# Refining a nanobody against a bacterial DUF2007 protein

The nanobody in this study covered a largely helical surface of its target, a bacterial DUF2007 domain-containing protein. Helices from near the two ends of the target chain formed a hydrophobic patch, bordered by loops carrying acidic and polar side chains.

Target sequence: MDMKVFQAFETVQERARYLLQQEITTKVDIVDLTPVARACIGDINLPIVGAKGETDEQVIAKAKAWLQEAAGGEA

Starting nanobody: QVQLVESGGGMVQPGGSLRLSCAASGFTMSQYATSWVRRAPGKGPEWVSDISRSSSRTYYADSVKGRFTISRDNAKNTLYLQMNSLKPEDTALYYCVKETLEYGDWSLSWGQGTQVTVSS

Co-folded model of the target and the binder:
């Protein structure tokens, strides 16, 4: 993921389509004193946080669906 | 607190016009890309129109091009959608959406939506 390319887009749709081409990963976040998975792409945190007990794979799937929605439903 | 409040929806006959407003508070609208998104019953979201931070670039879905116009009044911190030549397929809940890209966080803030119903 190239941060300069990402930051040069001016619309949500352009950014979402770019991010859908990138690898989605997870990191640990703390929500209400509970460690949960948070979706990210490179250095960008997405607003996708797993519920207690959700696996990394489940969180990545949620993040992909969220990005597809932001891109206007395109894959 | 970031808040987006949509208004201006209602019932209108085919061929009619409506102007949607989105009043923003808690942030300066000209610093962020903002959008109108609609959800028709039983359908996923459709990104109807986008406007860049500087207002220099606008985007429209093919389904609304030539009929809808996005604009922003930075002094009033308000986003608008002028909808002309409305069709029954324009019936949907219309949301104002703000992009946040700060400190490595990319997220979207949504209003509660305003209902537009086009029927004879």
């Amino acid at each position: 993921m190239d941060m300069k390319v990402f930051q040069a887009f001016e619309t949500v749709q352009e950014r979402a389509r770019y991010l859908l081409q990138q690898e989605i990963t997870t990191k640990v976040d703390i929500v209400d004193l509970t460690p949960v998975a948070r979706a990210c792409i490179g250095d960008i945190n997405l607003p996708i946080v797993g519920a207690k007990g959700e696996t990394d794979e489940q969180v990545i799937a949620k993040a992909k669906a969220w990005l597809q929605e932001a891109a206007g439903g395109e894959a | 607190q970031v808040q987006l409040v949509e208004s201006g929806g209602g019932m209108v006959q085919p061929g009619g016009s409506l102007r949607l407003s989105c009043a923003a508070s808690g942030f300066t609208m000209s610093q962020y890309a903002t959008s109108w998104v609609r959800r028709a019953p039983g359908k996923g979201p459709e990104w109807v129109s986008d406007i860049s931070r500087s207002s220099s670039r606008t985007y429209y879905a093919d389904s609304v091009k030539g009929r809808f116009t996005i604009s922003r009044d930075n002094a009033k911190n308000t986003l608008y959608l002028q909808m002309n030549s409305l069709k029954p397929e324009d019936t949907a809940l219309y949301y104002c959406v703000k992009e946040t890209l700060e400190y490595g966080d990319w997220s979207l803030s949504w209003g509660q939506g305003t209902q537009v119903t086009v029927s004879s």

At the start, the binder's CDR3 lay across target F6, V12, R15 and W66 and reached the loop around N45. CDR2 faced target E10 through E14, while the framework met the region around target E69. All structures and binding effects described here were predicted by computation, and none is an experimental finding. Each step changed the working design, meaning the best nanobody so far, and was judged against it.

## Step 1: Position 106

Changing W to F at position 106, in CDR3, was predicted to be damaging. The tryptophan had nestled among target F6, V12, R15, A16, L19, W66 and L67, with a backbone hydrogen bond to N45. The variant could not be placed reliably and was dropped. Its smaller ring may have underfilled this pocket.

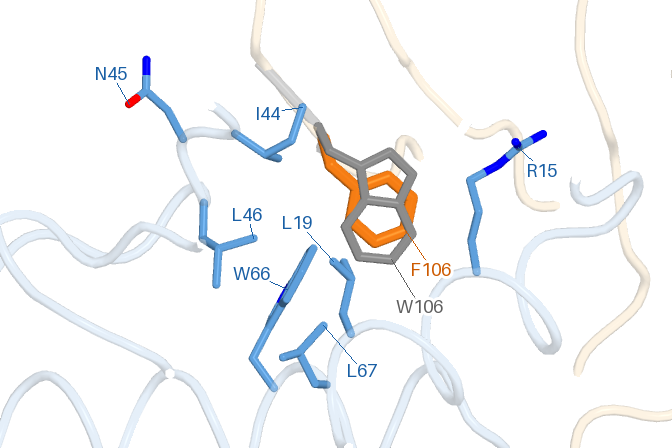
W to F at position 106, with the old side chain gray, the new one orange, and target residues including L19, W66 and L67 blue. Dashes in these pictures mark polar contacts in a single prediction; a bond that most other predictions lack is treated as absent in the text.

## Step 2: Position 106

W to Y at position 106 was also predicted to be damaging, so tryptophan stayed. No dependable binding arrangement emerged. Tyrosine, too, lacked the broad double ring, and it probably brought a hydroxyl into mostly nonpolar surroundings.

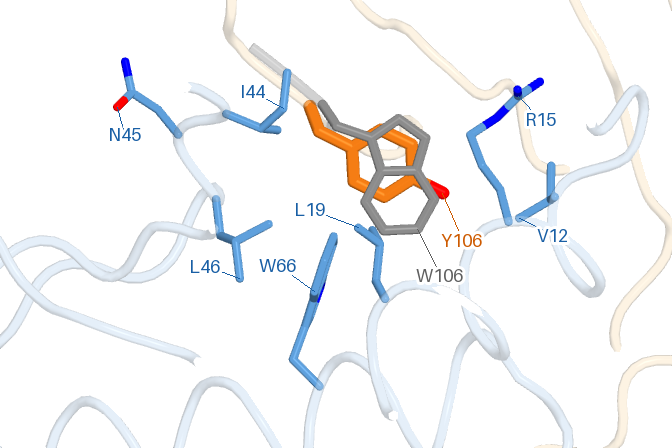
W to Y at position 106, shown with target V12, R15, L19 and W66.

## Step 3: Position 105

In CDR3, D to S at position 105 was predicted to be tolerated, but offered no gain and was not kept. Aspartate had hydrogen-bonded to target N45, whereas serine only grazed I44 and N45. Binder Y59 also traded contact with target T11 for packing and a hydrogen bond at Q13. The lost bond was perhaps minor, or compensated.

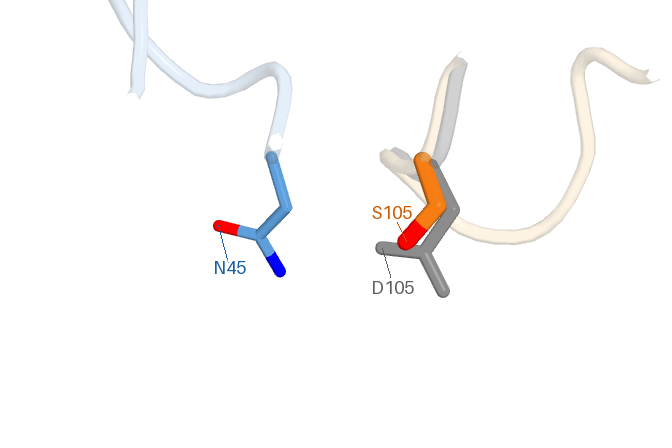
D to S at position 105, beside target N45.

## Step 4: Position 57

The prediction for R to K at position 57, in CDR2, was neutral, and arginine stayed. It had formed salt bridges with target E10 and E14. Lysine bridged only to E14 while resting against E10, and binder Y59 lost contact with target T11. One salt bridge apparently sufficed.

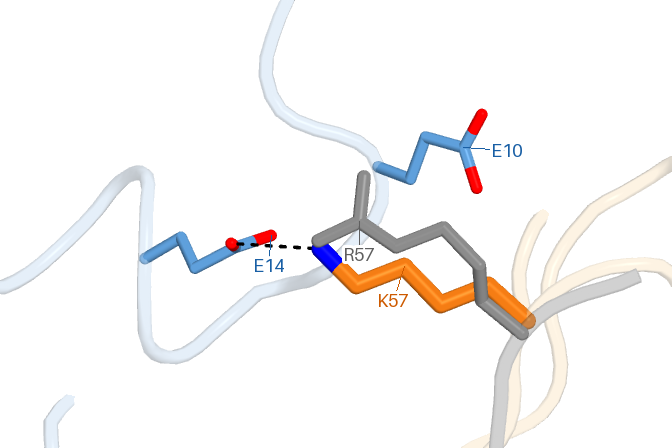
R to K at position 57, with target E10 and E14.

## Step 5: Position 33

A to I at position 33, in CDR1, was predicted to be advantageous and entered the working design. Alanine had scarcely reached target E10 and T11, but the larger isoleucine lay against both, plausibly filling a gap. Binder Y59 also gained contact with target Q13. The improvement came even though binder R39 lost its salt bridge to target E69 and binder R53 approached the similarly charged target R15.

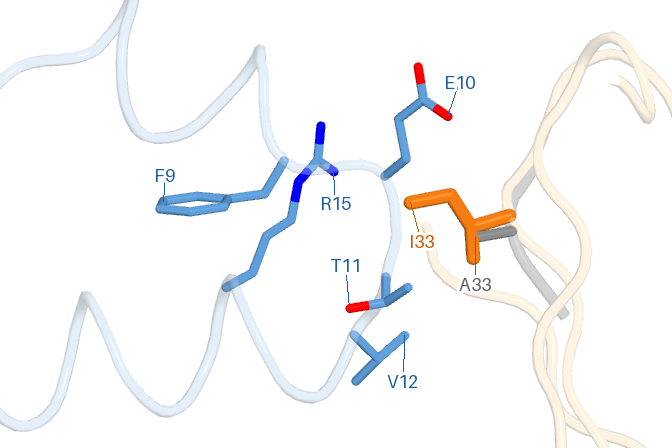
A to I at position 33, near target E10, T11 and R15.

## Step 6: Position 106

With binder I33 in place, W to F at position 106 was predicted to be severely damaging and was discarded. The tryptophan's extensive contacts again gave way to an uncertain placement. Extra packing in CDR1 evidently could not make up for a smaller ring here.

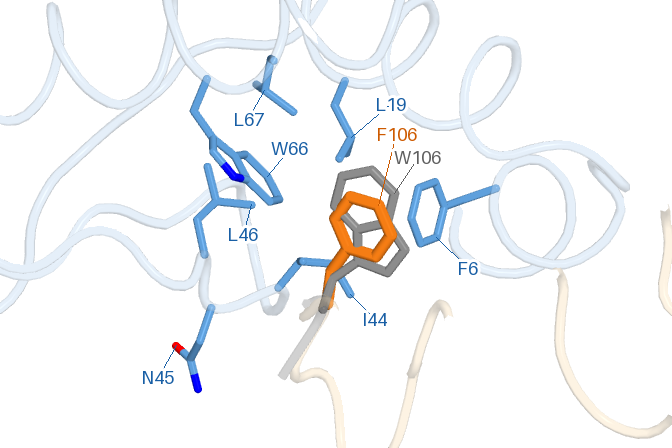
W to F at position 106 in the I33 design, with target F6, L19, W66 and L67.

## Step 7: Position 101

Shortening L to V at position 101, in CDR3, was predicted to be very damaging, so leucine remained. Both side chains touched target F6, and the variant even added contacts from binder D50 to target V12 and from binder W106 to target L46. The contacts did not explain the loss.

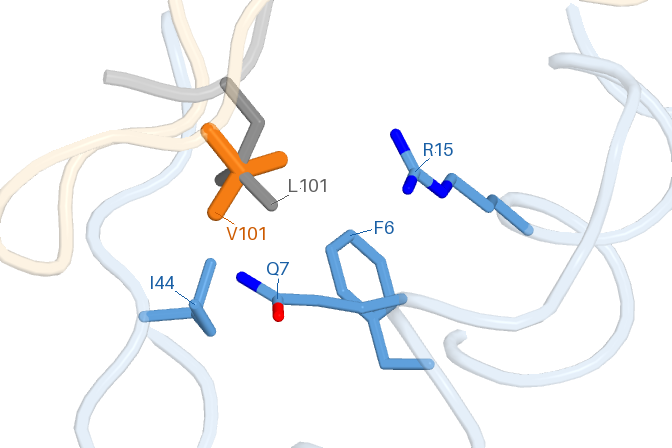
L to V at position 101, alongside target F6, Q7, R15 and I44.

## Step 8: Position 108

A strongly damaging effect was predicted for L to H at position 108, and this CDR3 change was rejected. Leucine had leaned against target W66, while the histidine variant had no trustworthy placement. A polar ring was probably a poor partner for that hydrophobic surface.

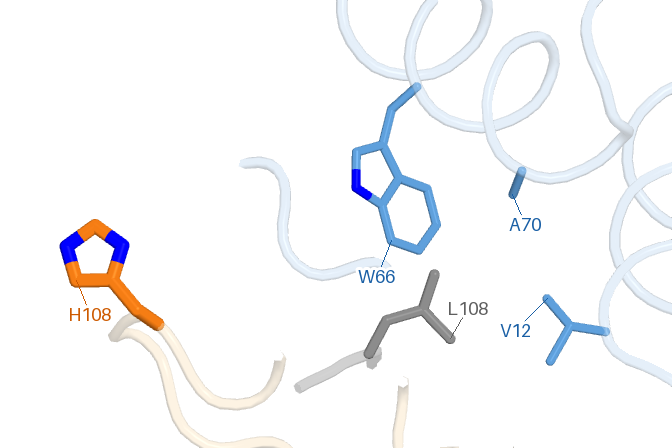
L to H at position 108, with the variant overlaid on the earlier design's pose near target V12, W66 and A70.

## Step 9: Position 106

W to D at position 106 was predicted to be severely damaging and went no further. How the variant would sit was unclear. Aspartate likely both left the tryptophan's pocket largely empty and put a charge where water could hardly stabilize it.

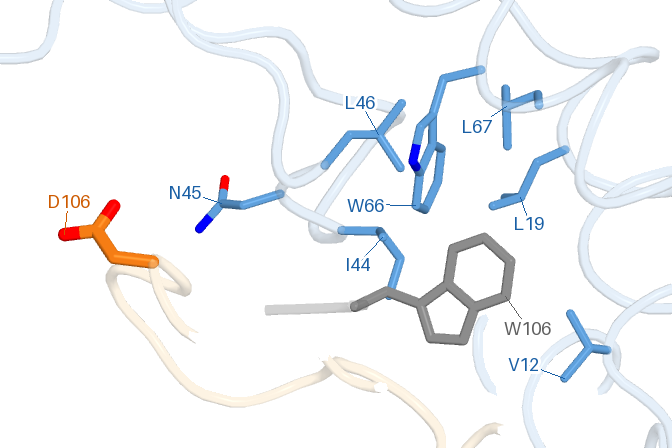
W to D at position 106, with the variant superimposed on the earlier design's pose among target V12, L19, W66 and L67.

## Step 10: Position 50

In CDR2, D to Y at position 50 was predicted to be highly damaging, and aspartate was retained. It had sat against target T11, whereas the tyrosine variant could not be positioned with confidence. The ring may have been too bulky for the space.

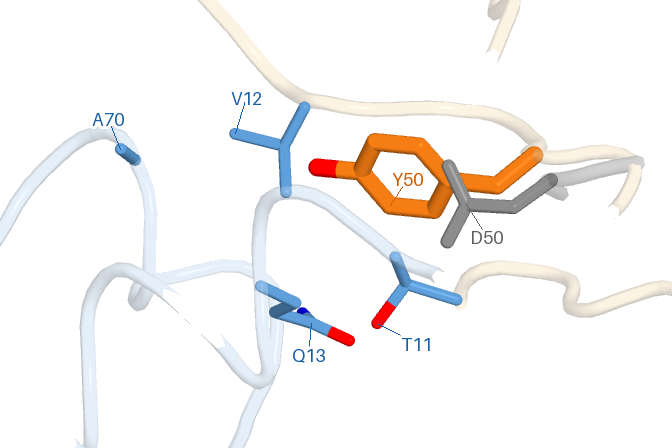
D to Y at position 50, with target T11, V12, Q13 and A70.

## Step 11: Position 59

Y to K at position 59, also in CDR2, was predicted to be tolerated without benefit, so tyrosine stayed. Its contact with target Q13 was replaced by lysine contacts with T11 and E14, close to the target's positive R17. New packing and charge repulsion may have roughly cancelled.

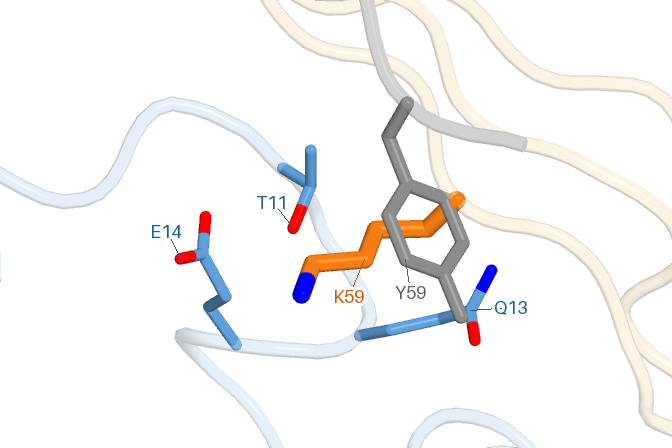
Y to K at position 59, beside target T11, Q13 and E14.

## Step 12: Position 35

Little difference was predicted for S to T at position 35, and this CDR1 change was not adopted. Serine had just brushed target V12, and threonine made no lasting target contact. Elsewhere, gains such as the restored salt bridge from binder R39 to target E69 came with losses such as binder S52's packing against target E10.

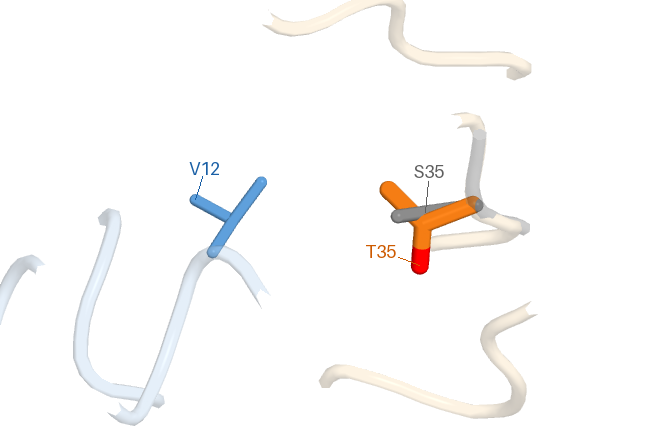
S to T at position 35, near target V12.

## Step 13: Position 101

Changing L to E at position 101 was predicted to be damaging, and leucine again remained. Glutamate kept the contact with target F6, reached I44 and hydrogen-bonded to Q7. The cost of partly burying a charge may have outweighed these additions.

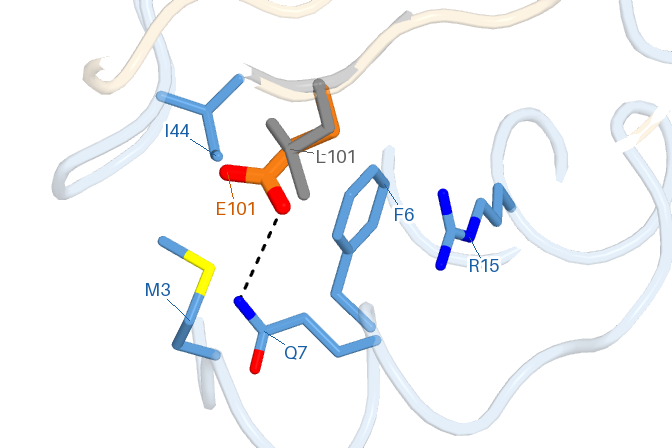
L to E at position 101, with target F6, Q7 and I44.

## Step 14: Position 99

E to V at position 99, in CDR3, was predicted to be severely damaging and was set aside. Glutamate had touched target V12 and formed a salt bridge with R15. The variant's placement was unresolved, but valine could not supply that charge pairing, a likely cause of the loss.

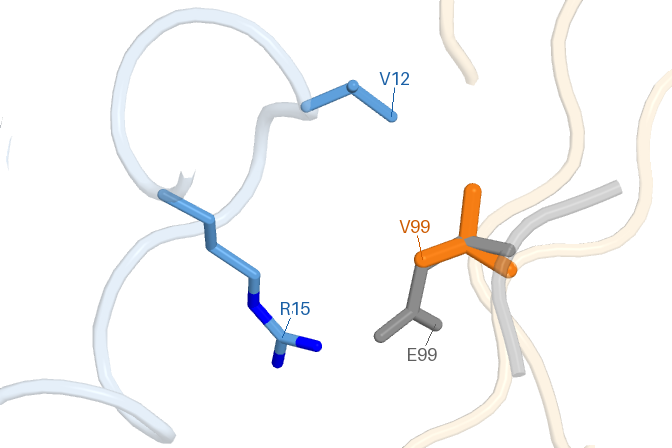
E to V at position 99, alongside target V12 and R15.

## Step 15: Position 104

The predicted effect of G to E at position 104, in CDR3, was damaging, so glycine stayed. The backbone hydrogen bond to target N45 survived, and binder R39 regained its salt bridge to target E69. However, the new glutamate lay against target D43, where the two negative charges probably repelled each other.

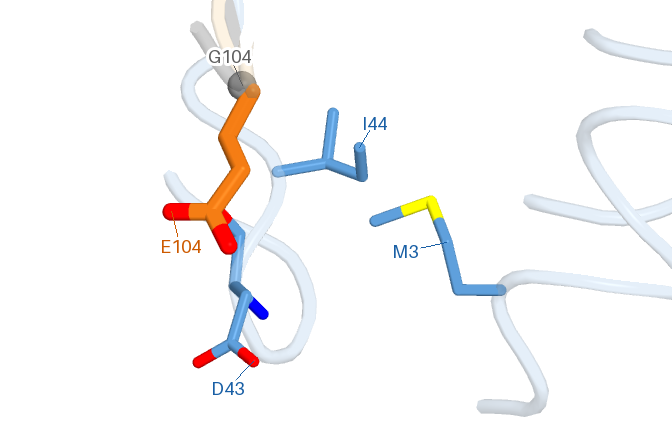
G to E at position 104, near target M3, D43 and I44.

## Step 16: Position 104

G to T at position 104 was predicted to be tolerated, though no better, and was not carried forward. Threonine preserved the backbone bond to target N45 and touched D43, as glutamate had. This suggested that the earlier penalty came from charge more than from simply adding a side chain.

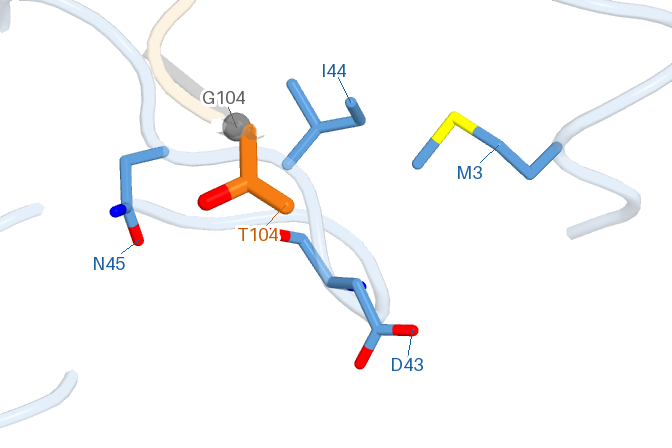
G to T at position 104, with target D43, I44 and N45.

## Step 17: Position 108

L to F at position 108 was predicted to be strongly advantageous and joined the working design. Where leucine had contacted only target W66, phenylalanine spanned V12, P47 and W66. Binder W47 also gained contact with target W66, while binder D50 met target V12 and hydrogen-bonded to the Q13 backbone. Given the histidine result, a large nonpolar surface seemed to matter more than a ring as such.

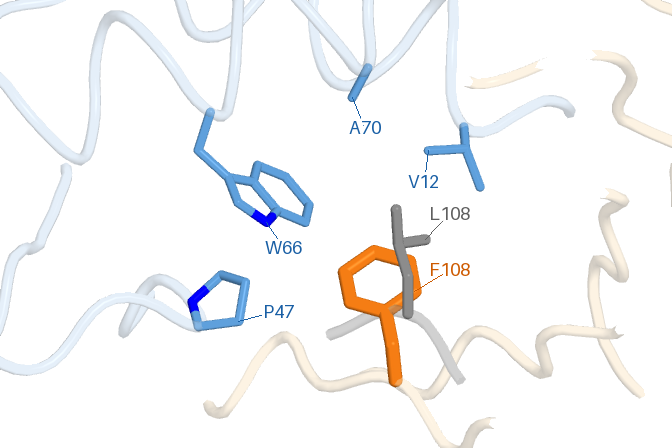
L to F at position 108, among target V12, P47, W66 and A70.

## The resulting design

The best design overall carried two changes, A to I at position 33 and L to F at position 108. It was predicted to be far better than the starting nanobody, and its interface was modelled with confidence.

Final nanobody: QVQLVESGGGMVQPGGSLRLSCAASGFTMSQYITSWVRRAPGKGPEWVSDISRSSSRTYYADSVKGRFTISRDNAKNTLYLQMNSLKPEDTALYYCVKETLEYGDWSFSWGQGTQVTVSS

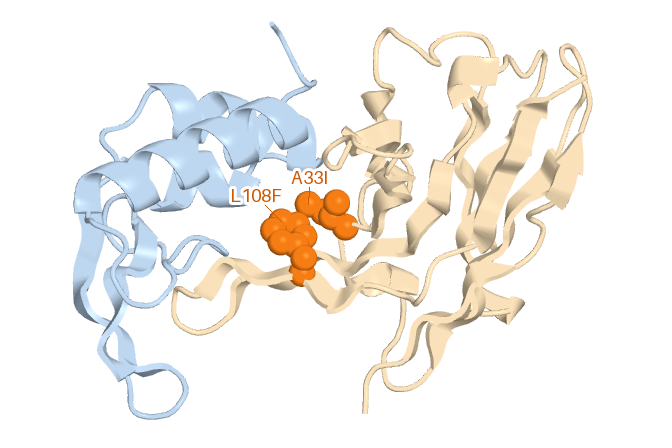
The whole final complex, with the target pale blue, the binder pale orange, and the changed side chains I33 and F108 as orange spheres.

## What this target wants from a binder

The predictions favored a hydrophobic core supplied by CDR3: tryptophan at position 106 in the pocket between the target's helices, and phenylalanine at 108 across target V12, P47 and W66. Around it, they favored isoleucine at 33 against target E10 and T11, leucine at 101 against target F6, glutamate at 99 paired with target R15, and the compact aspartate at 50 beside the target backbone at V12 and Q13. Binder positions 35, 57, 59, 104 and 105 each accepted an alternative without gain.

They disfavored smaller or more polar side chains at binder position 106, histidine at 108, valine or glutamate at 101, a bulky ring at 50, loss of the acid at 99, and a negative charge at 104 next to target D43.